Designing a minibinder against a Geminicoccus TlpA protein

A tryptophan on a loop, just ahead of a pair of cysteines, is the most distinctive residue of this site on the target, a TlpA disulfide reductase family protein from Geminicoccus. The binder has 64 residues and three helices. Nothing here is measured: the structures and the effects on binding are all computed predictions.

Target sequence: MKNLDRRRLLSLLALVALPGPAFAAEGFDFKRSDERTAVPEIKYLDQGGNETDLAALKGRVVVLNLWATWCAPCREEMPSLDRLQAMYPKDDVTVLALSVDKAPPERVQQFLDDVGVAHLEIGRDPTVKAARLLNAPGLPATLVIDRQGQEVGRLLGIAAWDGPEALELIDELRAE

Starting binder: DDDDEDSEAERRYLRLMFRLMGNDDEEDFEAFRENVMGDDDDEEAREYYRQMGRNYYRRYLLAQ

At the start, binder residues F18, M21, F32 and Y49 gather around that tryptophan, W70. Binder helix 3 runs along target V128, A131 and R132 and the loop from A136 to L139, while acidic binder residues pair with target K102, R107 and R132. Each trial mutates the current lead, the best design so far.

Trial 1. N35D/E47A/Y48W alters binder helices 2 and 3. N35 rests against target K102, E47 has no stable contact, and Y48 lies on target V128, A131 and R132 with a hydrogen bond to the A136 backbone. For this variant, predicted affinity holds about steady, and the starting design remains the current lead. In a shifted pose, D35 forms a salt bridge with target R107 and W48 extends to L139. The mutations could each be neutral or could offset one another.

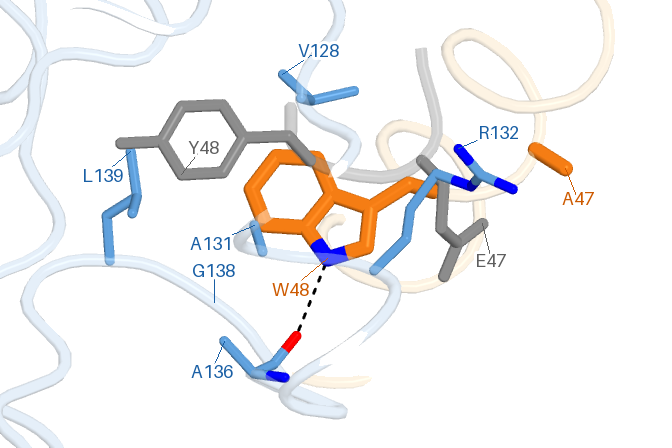
Y48W and E47A near target V128, R132 and L139, with old side chains in gray laid onto the new pose, new ones in orange and target residues in blue. These views use one predicted model apiece and draw its polar contacts as dashes; some don't hold up in repeat predictions, and the text doesn't count them.

Trial 2. F32Y adds a hydroxyl to a helix 2 ring that leans on target W70. When you put F32Y into the binder, predicted affinity rises, and the variant becomes the current lead. Y32 still leans on W70, and the pose shifts. No new hydrogen bond to the target appears, so the contacts leave the gain unexplained.

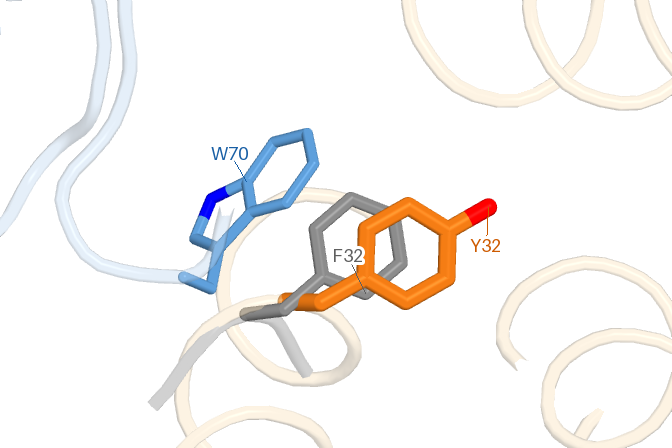
F32Y beside target W70, with the old binder laid onto the new pose.

Trial 3. Y60H replaces a helix 3 tyrosine that has no lasting contact with the target. The modelled complex binds far less tightly than the current lead, and the mutation is dropped. The variant cannot be placed reliably on the target. Y60 may support the binder's own fold, but the interface offers no explanation.

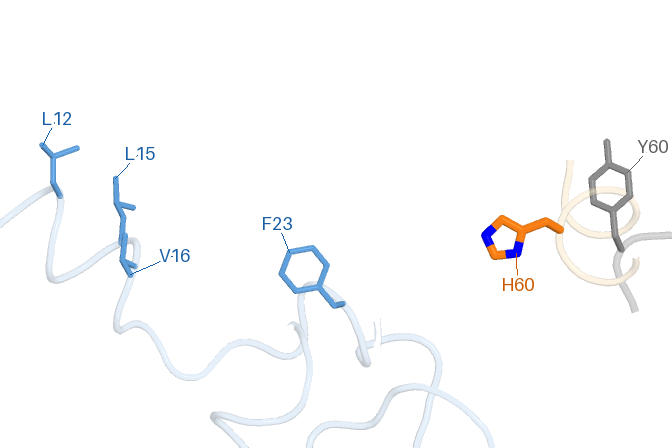
Y60H with target L12, L15, V16 and F23.

Trial 4. D41T/Y49F changes a binder loop aspartate with no stable contact, and a helix 3 tyrosine that touches target W70 and V128 and hydrogen-bonds to the V100 backbone. Benchmarked against the current lead, the variant ranks higher for predicted binding, and both mutations are kept. T41 rests against target K102 and hydrogen-bonds to it, while F49 keeps both ring contacts without the hydrogen bond. The tyrosine hydroxyl seems dispensable, though either mutation could supply the gain.

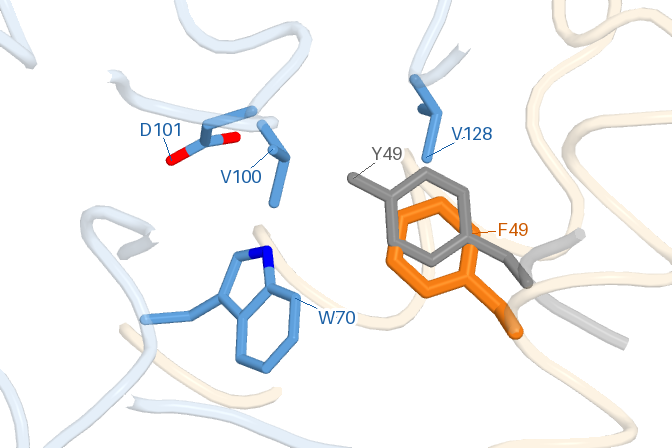
Y49F among target W70, V100, D101 and V128.

Trial 5. L16F/D28Q/F49R alters every binder helix. L16 touches target L12 and V16, D28 touches W70 and forms salt bridges with R75 and R107, and F49 lies against W70 and V128. For this variant, computed affinity declines steeply, and it is discarded. No dependable pose emerges. Losing the salt bridges and putting a charge into a nonpolar contact are both plausible causes, and an effect of L16F cannot be excluded.

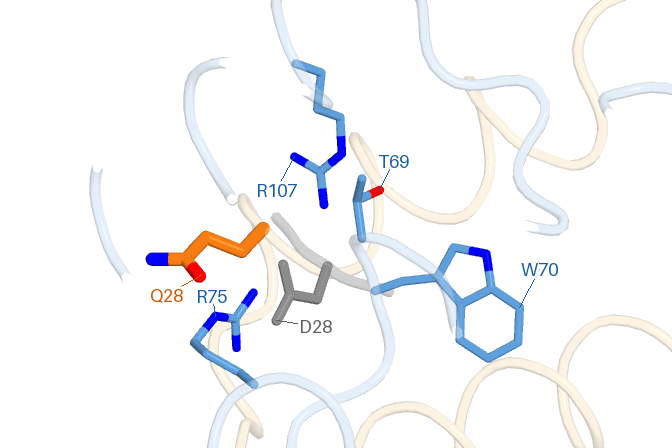
D28Q, laid onto the earlier pose, with target T69, W70, R75 and R107.

Trial 6. N35D, now alone, replaces the helix 2 asparagine that hydrogen-bonds to the backbone of target K102. When you put it into the binder, predicted affinity falls sharply, so N35 stays. The variant's placement is uncertain. Aspartate has nearly the same shape but is charged and lacks the amide's hydrogen bond donor, which may suit it poorly near target D101. Its different setting in trial 1 may have masked that cost.

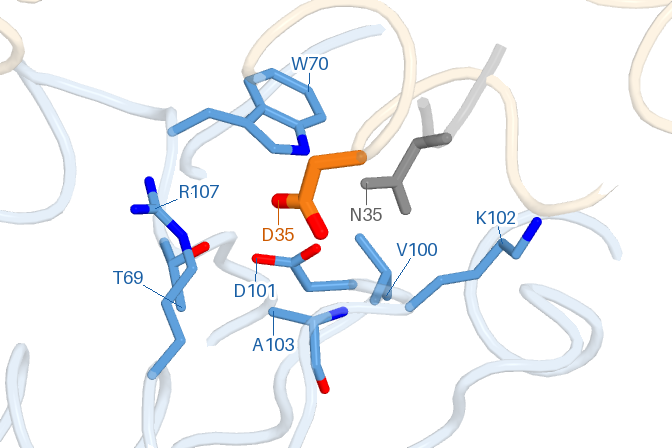
N35D, laid onto the earlier pose, with target W70, D101, K102 and R107.

Trial 7. M17I/Y32F/Y48W changes a helix 1 methionine with no persistent contact, reverses the earlier mutation beside target W70, and enlarges the ring lying on target V128, A131 and R132. The complex is predicted to bind more tightly than the current lead, and all three mutations carry forward. W48 retains the hydrogen bond to the target A136 backbone and adds packing against A136 and L139. The pose shifts: binder M21 meets W70 as F18 draws away, and binder N23 moves its hydrogen bond from the W70 backbone to that of A72. The broader indole is a plausible contributor, but this trial does not isolate it.

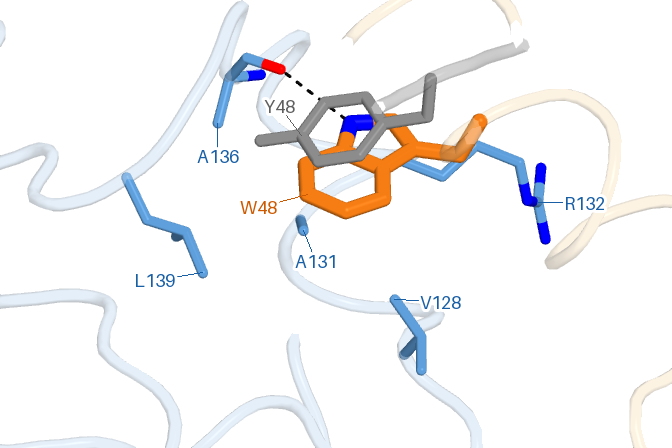
Y48W against target V128, A131, R132, A136 and L139.

Trial 8. F18R/E27D changes two marginal contacts: F18 in helix 1 grazes target W70, and E27 in helix 2 just reaches target R107. Against the current lead, the variant ranks far lower for predicted binding and is set aside. It has no well-defined position on the target. Such light contacts hardly explain the loss, although an arginine in place of F18 might disturb packing between the binder's helices.

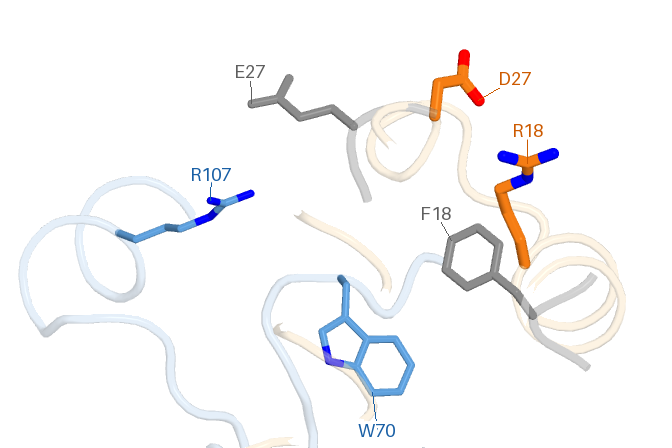
E27D and F18R, laid onto the earlier pose, with target W70 and R107.

Trial 9. N35Y puts a ring where the binder's asparagine fits against target D101 and K102 and hydrogen-bonds to the K102 backbone. For the N35Y variant, predicted affinity declines greatly, and the current lead stands. Y35 touches both residues but loses the hydrogen bond, and in the shifted pose the backbone of binder E34 also loses its bond to K102. Together with trial 6, this suggests that the position needs a small, neutral amide.

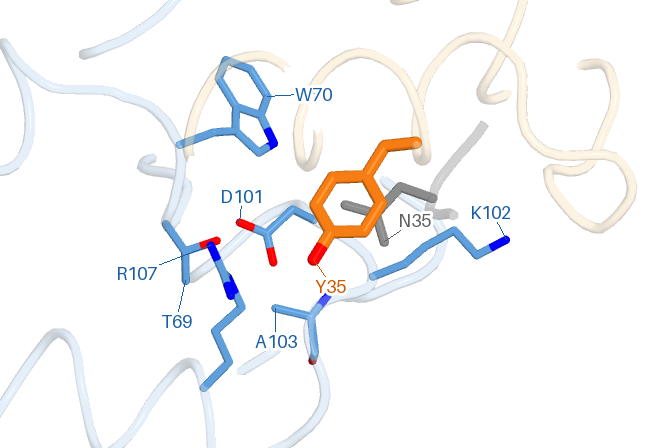
N35Y with target W70, D101, K102 and R107.

Trial 10. F18Y adds a hydroxyl to the helix 1 ring that brushes target W70. With F18Y in the binder, modelled affinity falls, so F18 is retained. Y18 hydrogen-bonds to the W70 backbone, while binder N35 gains a bond to the target V100 backbone and loses its packing against D101. The new bonds may not repay the cost of taking a hydroxyl out of water.

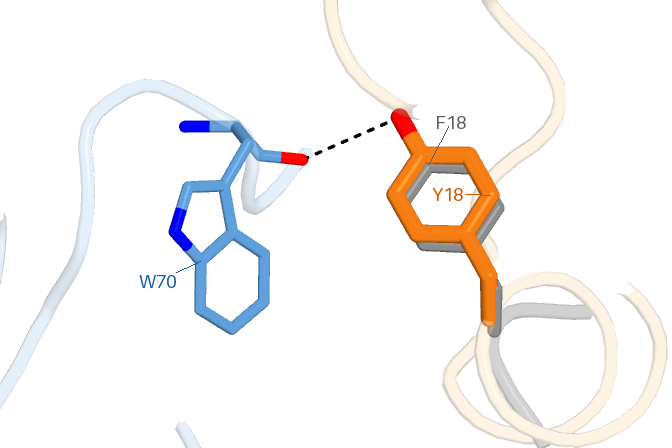
F18Y beside target W70.

Trial 11. W48L shrinks the helix 3 residue that spans target V128, A131, R132, A136 and L139. The complex is expected to bind less tightly than the current lead, and W48 stays. Leucine reaches only A131 and R132, and its side chain cannot hydrogen-bond to the A136 backbone. This patch appears to reward a broad ring with a donor over hydrophobicity alone.

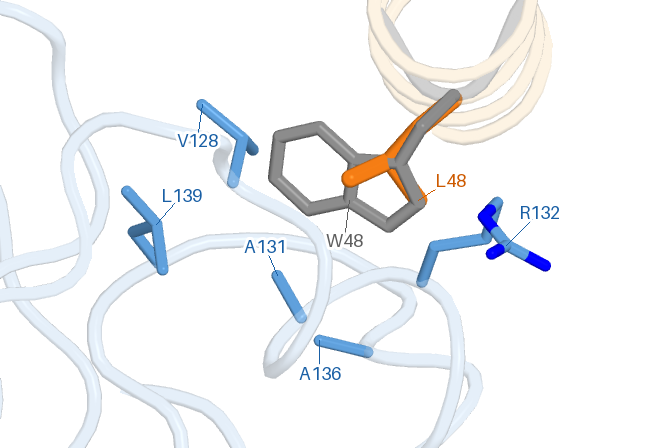
W48L against target V128, A131, R132, A136 and L139.

Trial 12. A31V enlarges a helix 2 alanine that touches target W70. Benchmarked against the current lead, the variant ranks higher for computed binding and takes its place. V31 contacts both W70 and R107. Elsewhere, binder F18 settles onto W70, D42 meets target K129 and W48 reaches target G138. The added methyl groups probably fill a small gap and seat the binder more snugly.

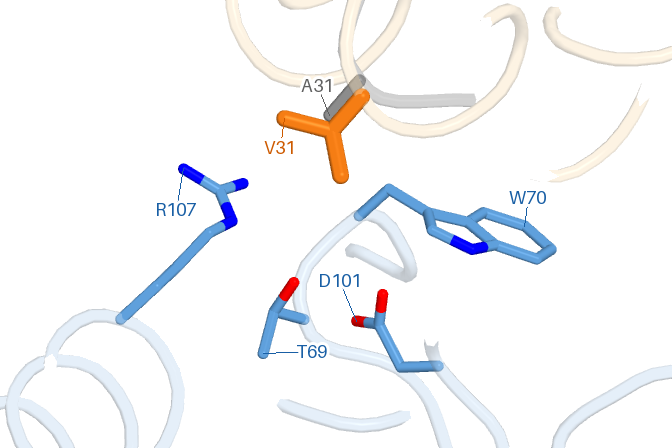
A31V among target T69, W70, D101 and R107.

Trial 13. G38E/A45W/N55F changes a binder loop glycine that skims target K102 and two helix 3 residues: A45, which touches target V128, and N55, which hydrogen-bonds to the target P137 backbone. The predicted complex binds much less tightly than the current lead, and none of the mutations is kept. E38 still only skims K102, W45 contacts D101, K102 and V128, and F55 rests on P137 without the hydrogen bond. Binder E34 and D40 lose their salt bridges to K102. Crowding by W45 could be responsible, but the lost glycine flexibility or P137 bond may also matter.

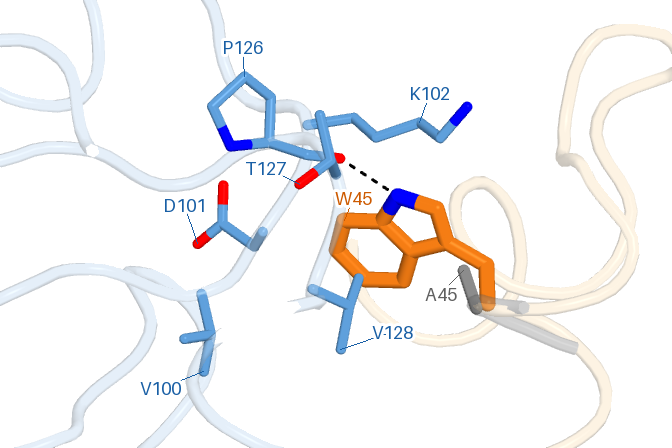
A45W near target D101, K102 and V128, with the old binder laid onto the new pose.

Trial 14. N23S shortens the binder loop residue that hydrogen-bonds to the backbone of target A72. For the N23S variant, predicted affinity declines, so N23 remains. Serine keeps that bond, yet binder D42 and W48 lose their packing against target K129 and G138, respectively. The local contact does not explain the result, though a shorter side chain may subtly change how the binder sits.

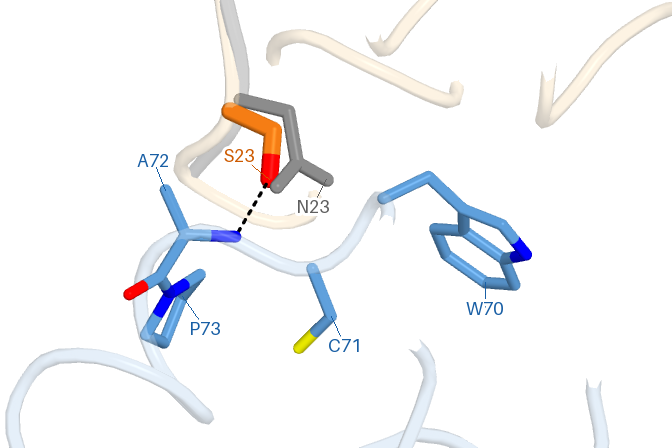
N23S beside target W70, C71, A72 and P73.

Trial 15. V31A/N35D/R50F trims the valine touching target W70 and R107, swaps the amide bonded to target D101 and the K102 backbone, and replaces a helix 3 arginine with no regular contact. When you put these into the binder, predicted affinity falls, and the current lead is unchanged. The pose shifts and A31 scarcely reaches its neighbors. D35 hydrogen-bonds to W70 and the K102 backbone but sits close to the negative charge of D101. Looser packing and charge repulsion would fit trials 12 and 6, while the effect of R50F is unknown.

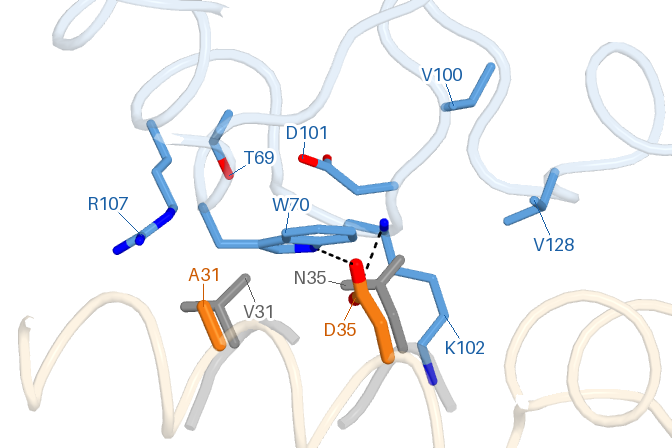
N35D and V31A with target W70, D101, K102 and R107.

Trial 16. F49Y restores the hydroxyl on the helix 3 ring that now lies against target V128. Compared with the current lead, the variant ranks about equally for predicted binding, and F49 stays. Y49 touches V128 without regaining its bond to the target V100 backbone. Either ring seems acceptable, which hints that D41T drove the gain in trial 4, although the surrounding design has since changed.

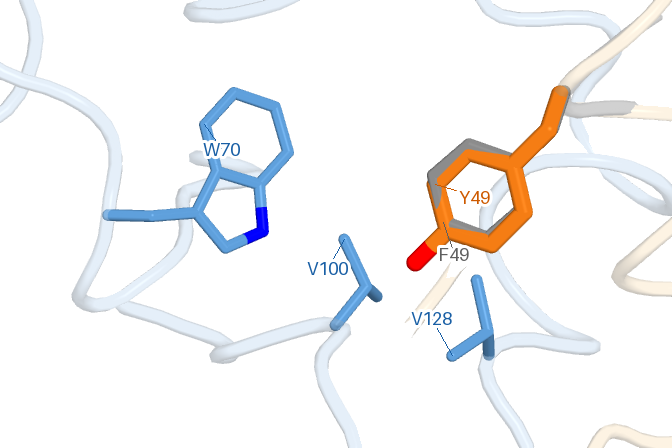
F49Y with target W70, V100 and V128.

Trial 17. W48D puts a small acid in place of the indole that covers target V128, A131, R132, G138 and L139 and bonds to the A136 backbone. The modelled complex binds far less tightly than the current lead, and the mutation is rejected. D48 contacts only R132, forming a salt bridge, and binder A45 loses touch with V128. As with leucine, reduced coverage is the likely cost, and a charge pair apparently cannot replace it.

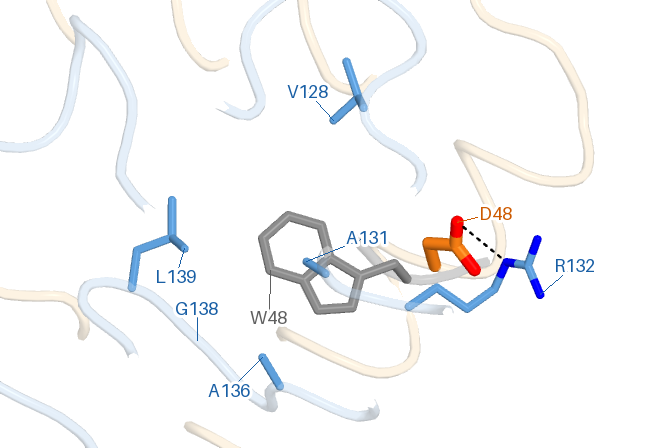
W48D with target V128, A131, R132, A136, G138 and L139.

The best design is the one from trial 12, which carries M17I/A31V/D41T/Y48W/Y49F and ranks far above the start for predicted binding.

Final binder: DDDDEDSEAERRYLRLIFRLMGNDDEEDFEVFRENVMGDDTDEEAREWFRQMGRNYYRRYLLAQ

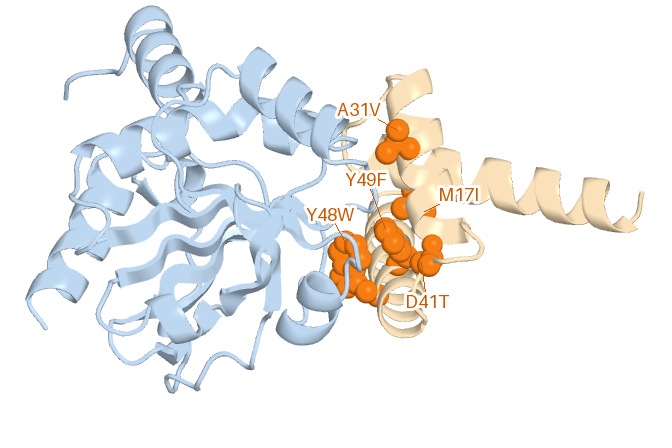
The final complex, with the target in pale blue, the binder in pale orange and side chains that differ from the start as orange spheres.

The predictions favor a binder that covers two nonpolar patches. Around target W70, they favor hydrophobic side chains: binder F18, M21, valine over alanine at 31, and an aromatic ring at 32, where tyrosine wins in isolation although the final design has phenylalanine. On the patch formed by target V128, A131, R132 and L139, they favor a large aromatic with a hydrogen bond donor at binder position 48, tryptophan in the best design, with phenylalanine or tyrosine beside it at 49.

The favored polar contacts come from binder asparagines 23, 35 and 55, which bond to the target backbone at A72, K102 and P137, though N55 is never tested alone. Binder D28, E34, D40, D42 and E44 meet the target's lysines and arginines, and T41 adds a hydrogen bond to K102.

The predictions argue against leucine or aspartate at binder position 48, an acid or a bulky ring at 35, tyrosine at 18, serine at 23 and histidine at 60. Arginine at 18 or 49, bulk at 45 and loss of the acid at 28 also merit caution, although that evidence comes only from combined mutations.